Tuning an antibody Fv against PilZ

An exposed protein strand poses a mixed chemical problem: its backbone offers hydrogen bonds that demand precise geometry, while its side chains can be greasy or charged. The site on the pilus assembly protein PilZ from Methylobacterium iners had all three features. Every structure and outcome here came from computation, and none was measured.

Target sequence: MDANLRKFPRQNAFKIGVIRIDNCSPDIECLIWDDSEAGARIEPIGEDAVPDEFELFLDDLQARRSCRVIWRQGRKIGVVFTV

Starting antibody: VH: EVQLQQSGAELVKPGASVKLSCTASGFTITDFSMHWVKQRPEQGLEWIGRISAVDGKTKYDPKFQGKATITADTSSNTAYLQLSSLTSEDTAVYYCAREGYSLYWGQGTTLTVSS VL: DIVLTQSQKFMSTSVGDRVSVTCKASQNVGILLAWYQQKPGQSPKALIYSASNRASGVPDRFTGSGSGTDFTLTISNVQSEDLAEYFCQQYISPYFTFGGGTKLEIK

In silico complex, binder last:
């Protein structure tokens, strides 16, 4: 098993999140497959392109995390939380 | 089994260009952000740059702007580092690395720039 | 940009000892700090990610601790095969940086 991709303790929280690119772009809804202190595995719902860096809103829009993409496999995207 | 296999040692003359390669096994190289790192005994590890898994855009340390070009090719499952206008300061071992929560490193390619 | 300082360039120890390698960041990096081991003639290998999580296959005698600016890699019960150089690395910035390294010598 590749430890640098998946071995974080995660909360199994099948949630809806929101990707915000900037103040000029439409928000993108996503599924949050799992998340931890260090990052998340997400899946955009629509066909919108996701940039390398973005803000992710989670926990019913109560939390905001800055993200950088580390991998993409099909529609799923792995991110690290940067702030 | 995940593996990064880098191209063989290079001996090149000053002023030339070189293109180093890094071929992935066990994963699709463009599915992961890929990095290049330079190592010299007295300067340690120097990050060169990164190519993004999601949009293919690159970022470089300012020291390597104009010196280094990072590309990746899905059909050959290979990432590349091109270094231009070589000088003796470019003599080093160059590593490719796959991004995750930590870096997974290739075996390194020794580049020697000599007259 | 984000400078990582490993103040101990060389350390000498004996088999069975406990040693600590330190890394200080010039800015808050949260927990986004990794440790690498580079044995002579080899490429670096991940030991620790996210400040305290061991990479796969890493013995539990390697532990990482710290957050923010001050980080420590601790090697308990040092073994002869732990002869290596140890590097910290921050990944909070899209512009990665490495510490200068700490060479561990086993007597």
């Amino acid at each position: 098993m590749d430890a640098n991709l998946r071995k974080f303790p995660r909360q199994n929280a099948f949630k809806i999140g929101v990707i915000r690119i900037d103040n000029c772009s439409p928000d993108i809804e996503c599924l949050i497959w799992d998340d931890s202190e260090a990052g998340a595995r997400i899946e955009p719902i629509g066909e919108d392109a996701v940039p390398d860096e973005f803000e992710l809103f989670l926990d019913d829009l109560q939390a905001r995390r800055s993200c950088r993409v580390i991998w993409r496999q099909g529609r799923k995207i792995g991110v690290v939380f940067t702030v | 089994e995940v593996q990064l296999q880098q191209s063989g040692a290079e001996l090149v003359k000053p002023g030339a260009s070189v293109k180093l390669s890094c071929t992935a096994s066990g994963f699709t190289i463009t599915d992961f952000s890929m990095h290049w790192v330079k190592q010299r005994p007295e300067q340690g590890l120097e990050w060169i740059g990164r190519i993004s898994a999601v949009d293919g855009k690159t970022k470089y340390d300012p020291k390597f702007q104009g010196k280094a070009t990072i590309t990746a090719d899905t059909s050959s499952n290979t990432a590349y580092l091109q270094l231009s206008s070589l000088t003796s300061e470019d003599t080093a071992v160059y590593y490719c690395a796959r991004e995750g929560y930590s870096l997974y490193w290739g075996q390194g390619t020794t580049l020697t720039v000599s007259s | 940009d984000i400078v990582l300082t490993q103040s101990q360039k060389f350390m000498s120890t004996s088999v069975g000892d406990r040693v600590s390698v330190t890394c200080k960041a010039s800015q808050n990096v949260g927990i986004l700090l990794a440790w690498y081991q580079q044995k002579p003639g080899q490429s670096p290998k991940a030991l620790i990610y996210s400040a305290s999580n061991r990479a796969s296959g890493v013995p539990d005698r390697f532990t990482g601790s710290g957050s923010g600016t001050d980080f420590t890699l601790t090697i308990s019960n040092v073994q002869s095969e732990d002869l290596a150089e140890y590097f910290c690395q921050q990944y909070i910035s899209p512009y990665f940086t490495f510490g200068g390294g700490t060479k561990l010598e086993i007597k």

Residues are numbered sequentially along each chain. Each round was compared with the parent sequence, the best design up to that point.

Round 1 made light-chain S93R in CDR-L3, and the variant was predicted to bind far less strongly. The serine had only grazed target R68, and the variant could not be placed reliably. Repulsion between the two arginines was a plausible cause, and the change was dropped.

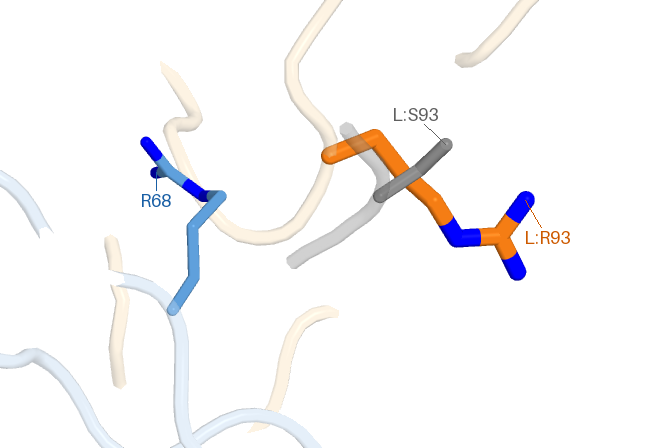
Light-chain S93R beside target R68, with the old side chain gray, the new one orange and the target blue. Only one of the repeated predictions is pictured each time, with dashes for its possible hydrogen bonds; the text follows the consensus of the predictions, so the two can differ.

Round 2 combined heavy-chain D31N/G100S, and predicted binding strength was higher than for the parent sequence. In CDR-H1, N31 kept the backbone hydrogen bond with target R72 but not the packing against R72 and Q73. In CDR-H3, S100 made only glancing contact with target I70 and W71. Elsewhere, light-chain I31 and L32 gained contact with target A38. Neither change could be credited alone, and both were carried forward.

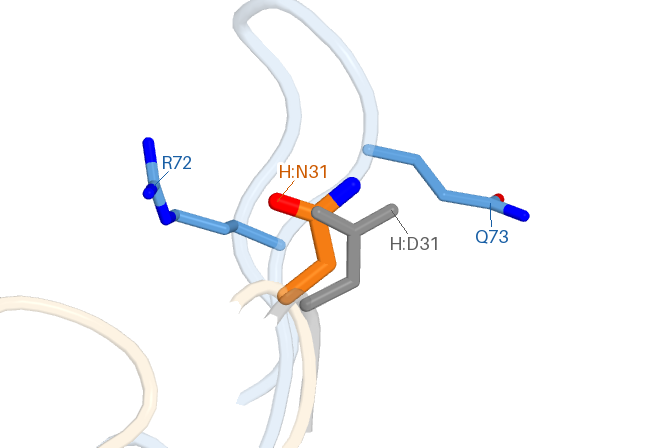
Heavy-chain D31N with target R72 and Q73.

In round 3, heavy-chain V54F underperformed the parent sequence in modelled binding. The CDR-H2 valine had rested against target D52 and V69, whereas the ring lay against R72. Hydrogen bonds from the antibody backbone to target I70, R72 and R68 disappeared, suggesting that the bulk disturbed the alignment. Valine stayed.

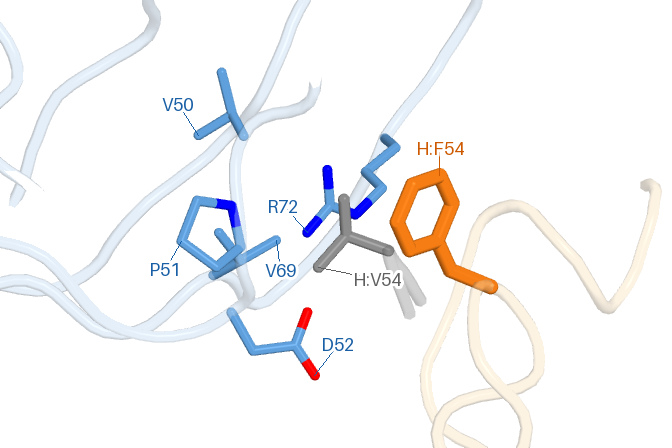
Heavy-chain V54F among target D52, V69 and R72.

Round 4 tried heavy-chain F32L, a large step backward in predicted binding. The CDR-H1 phenylalanine had packed against target W71, and with leucine no dependable complex emerged. Leucine is hydrophobic too, so the ring's flat face probably mattered. F32 was retained.

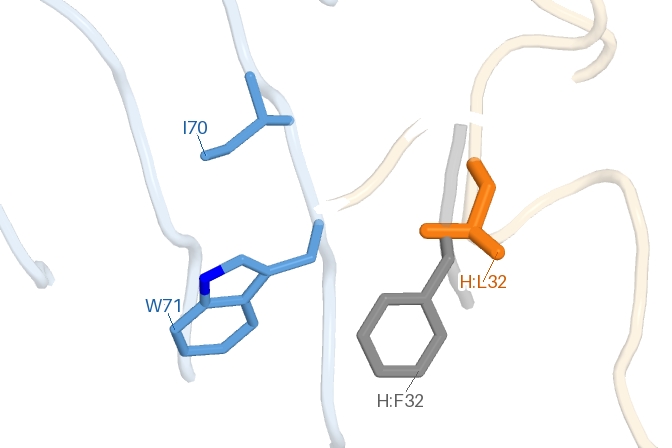
Heavy-chain F32L near target I70 and W71.

For round 5, the change was heavy-chain S52N, and the computed verdict was strongly destabilizing for binding. This CDR-H2 serine had hydrogen-bonded to target D52. Asparagine may have been too long, though the variant's placement was too uncertain to tell. Serine stayed.

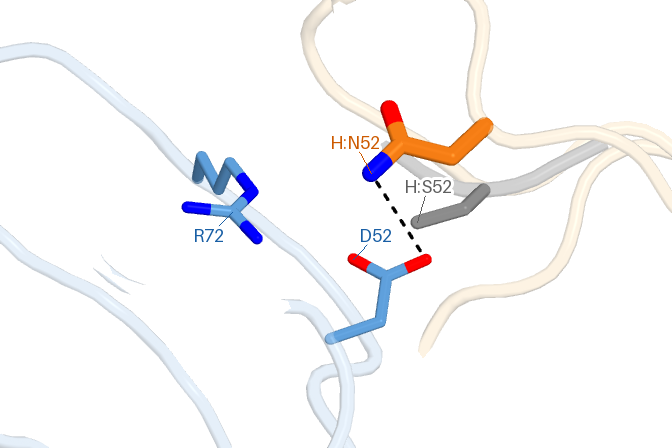
Heavy-chain S52N with target D52 and R72.

Round 6 made heavy-chain N31R, which was predicted to bind far less strongly. N31 had paired its backbone with target R72, and the variant found no convincing arrangement. A long, positive side chain beside that arginine was probably unfavorable, and N31 remained.

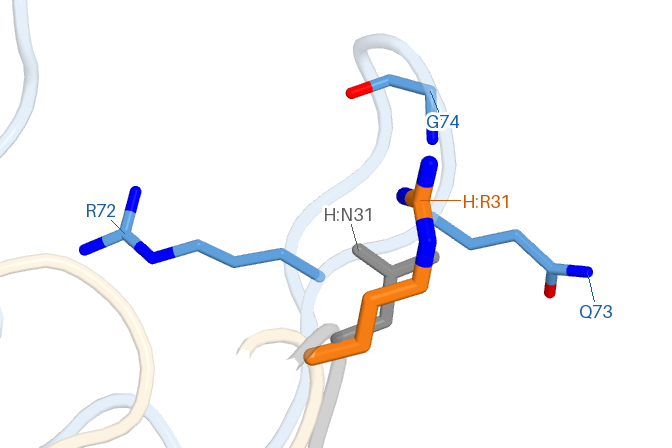
Heavy-chain N31R near target R72, Q73 and G74.

Round 7 paired heavy-chain S33D/light-chain S50W, and computed binding strength was much lower than for the parent sequence. S33 had shared a backbone hydrogen bond with target I70, while S50 in CDR-L2 had just brushed target A38. No reliable complex was obtained. Either the new charge or the tryptophan's bulk could have been responsible, and both changes were discarded.

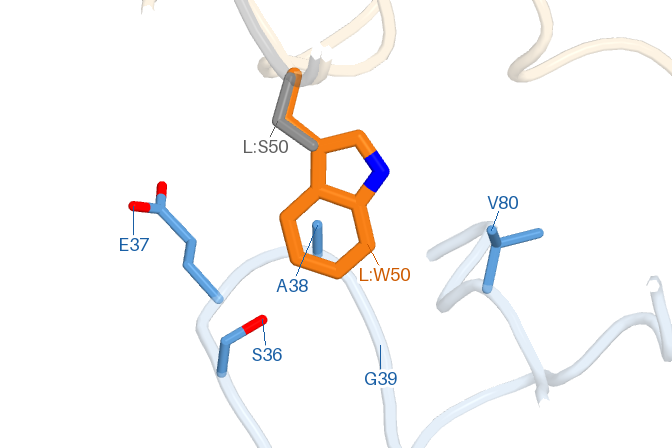
Light-chain S50W, overlaid on the earlier design's pose, near target E37, A38 and V80.

In round 8, heavy-chain F32L/light-chain Y91F fell far short of the parent sequence in predicted binding. Y91 in CDR-L3 had contacted target V80 and hydrogen-bonded through its backbone to target R68. The variant could not be positioned confidently and was set aside. F32L alone had done the same, so this said little about Y91F.

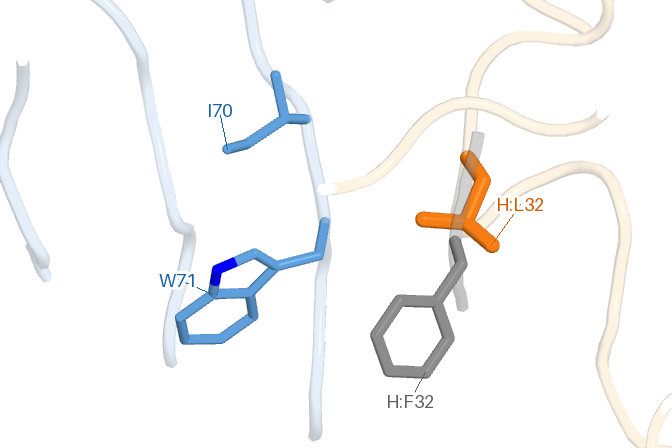
Heavy-chain F32L beside target I70 and W71.

Round 9 tried heavy-chain S52R, a major setback in modelled binding, and no trustworthy arrangement emerged. Arginine might have seemed a natural partner for target D52, but together with S52N, this result suggested that the position needed serine's small size. The parent sequence stood.

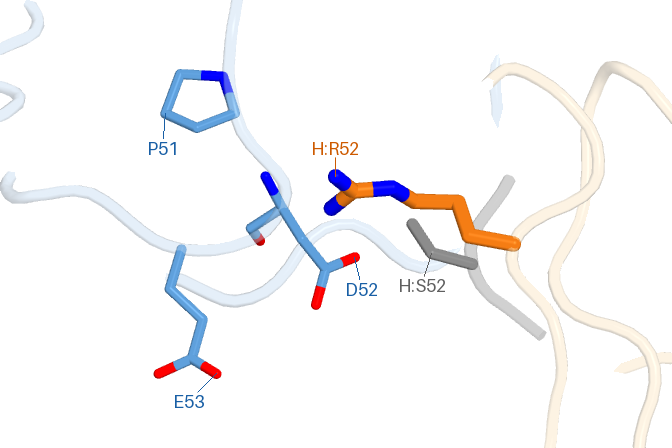
Heavy-chain S52R, overlaid on the earlier design's pose, with target P51, D52 and E53.

For round 10, the change was heavy-chain V54Y, computed to destabilize binding. Like phenylalanine, tyrosine traded target D52 and V69 for R72, and the same three hydrogen bonds were lost. That strengthened the case against bulk here, and valine stayed.

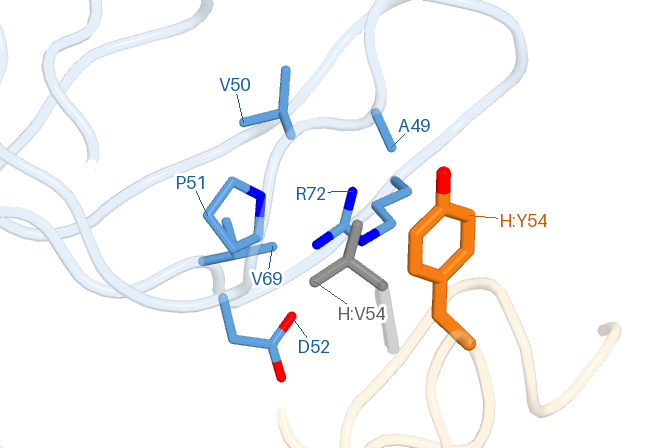
Heavy-chain V54Y among target D52, V69 and R72.

Round 11 made heavy-chain S100A, which was predicted to bind about as strongly as the parent sequence. Alanine skimmed target I70 and W71 just as serine had, so the hydroxyl apparently contributed little. S100 was kept.

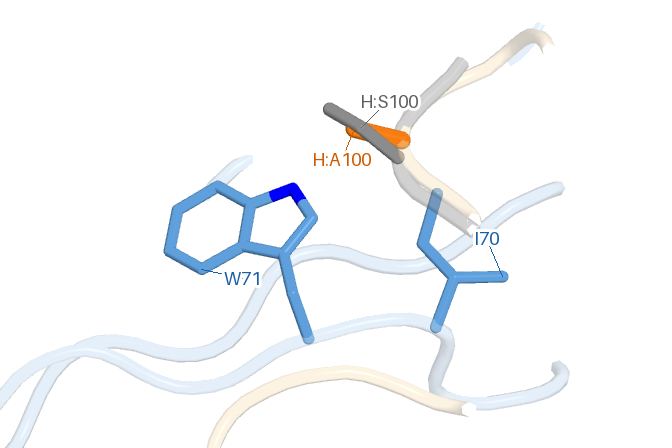
Heavy-chain S100A near target I70 and W71.

Round 12 introduced light-chain P94T in CDR-L3, and modelled binding strength was higher than for the parent sequence. Proline had scarcely reached target R68, and threonine only brushed target E53. Elsewhere, heavy-chain R50 gained a salt bridge to E53, and light-chain I92 and F96 settled against target V83 and R68 respectively, although I92 lost its hydrogen bond to R68. Removing proline's backbone constraint may have let the loop adjust. The change was carried forward.

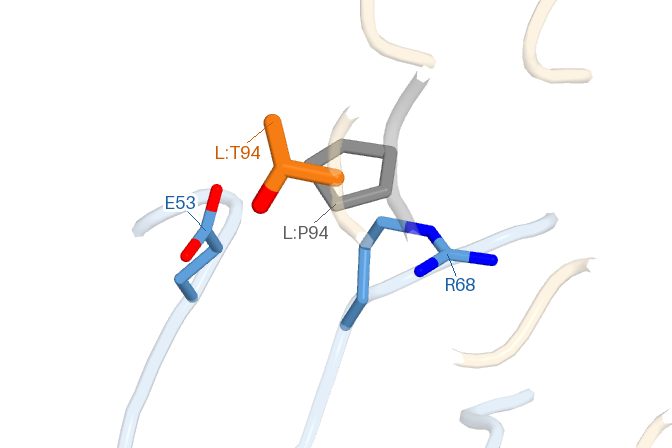
Light-chain P94T with target E53 and R68.

In round 13, heavy-chain V54N underperformed the parent sequence in predicted binding. Asparagine kept contact with target V69 and hydrogen-bonded to the target V50 backbone but left D52, and heavy-chain R50 lost its bridge to target E53. The polar contact apparently did not replace valine's compact fit, and the change was dropped.

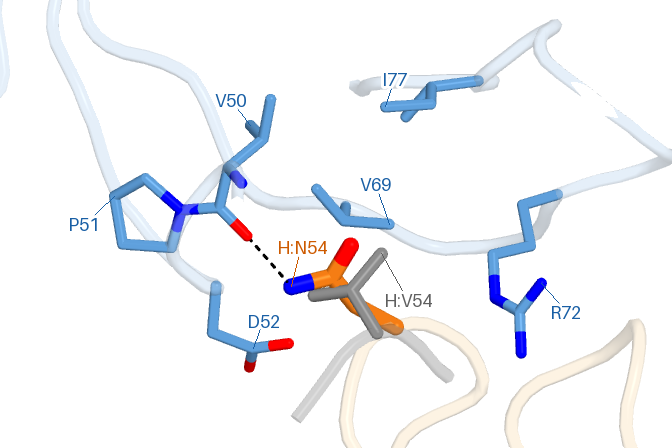
Heavy-chain V54N among target V50, D52 and V69.

Round 14 tried heavy-chain E99K, a large step backward in computed binding. The CDR-H3 glutamate had formed a salt bridge with target R68 and leaned on I70. Reversing the charge probably turned attraction into repulsion, and no credible complex was found. E99 remained.

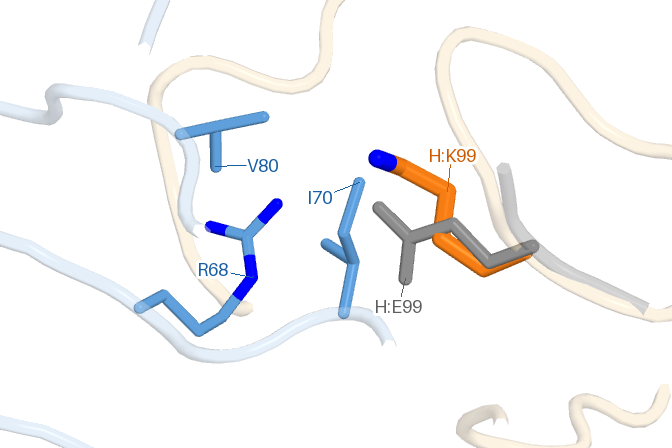
Heavy-chain E99K, overlaid on the earlier design's pose, near target R68, I70 and V80.

For round 15, the changes were heavy-chain V54Y/light-chain T94I, predicted to be strongly destabilizing for binding. Tyrosine again moved to target R72, isoleucine lay against target R68, and heavy-chain S33 lost its hydrogen bond and packing with target I70. V54Y had already fared worse alone, but T94I's share was not isolated. Neither was kept.

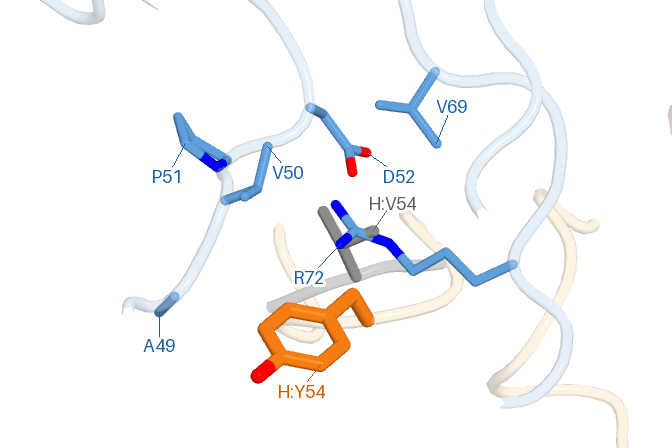
Heavy-chain V54Y with target D52, V69 and R72.

Round 16 made light-chain L32Q in CDR-L1, and the variant was predicted to bind more strongly. Glutamine kept leucine's packing against target A38 and added hydrogen bonds to the backbones of target A38 and F81, which a hydrocarbon side chain cannot make. Light-chain I92 also gained a backbone hydrogen bond with target V83. These bonds probably explained the gain, and the change was kept.

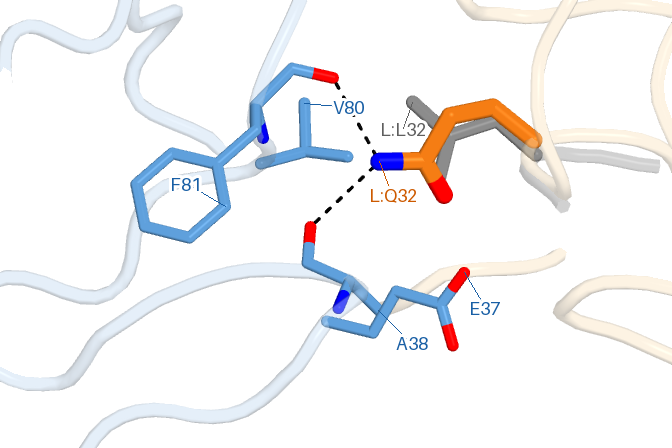
Light-chain L32Q with target E37, A38, V80 and F81.

The best design carried heavy-chain D31N/G100S and light-chain L32Q/P94T. It had a confidently modelled interface and was predicted to bind far better than the starting antibody.

Final antibody: VH: EVQLQQSGAELVKPGASVKLSCTASGFTITNFSMHWVKQRPEQGLEWIGRISAVDGKTKYDPKFQGKATITADTSSNTAYLQLSSLTSEDTAVYYCARESYSLYWGQGTTLTVSS VL: DIVLTQSQKFMSTSVGDRVSVTCKASQNVGIQLAWYQQKPGQSPKALIYSASNRASGVPDRFTGSGSGTDFTLTISNVQSEDLAEYFCQQYISTYFTFGGGTKLEIK

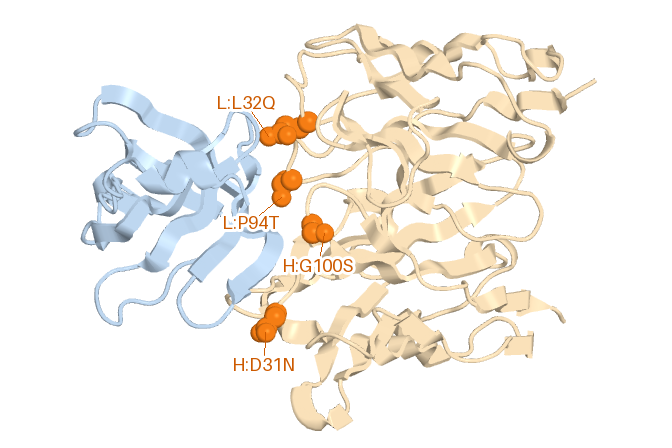
The final complex, with the target pale blue, the antibody pale orange and the changed side chains as orange spheres.

The predictions favored a binder that paired the backbones of heavy-chain 31 and 33 with target R72 and I70. On the heavy chain, they also favored an aromatic ring at 32 against target W71, a small hydroxyl-bearing side chain at 52 for target D52, compact valine at 54 by target V69, and an acid at 99 facing target R68. On the light chain, they favored glutamine at 32 to reach the target backbone and threonine at 94, which hydrogen-bonded to target E53 in the final model. They disfavored new positive charges near target R68 or R72, larger residues at heavy-chain 52, and rings or an amide at heavy-chain 54.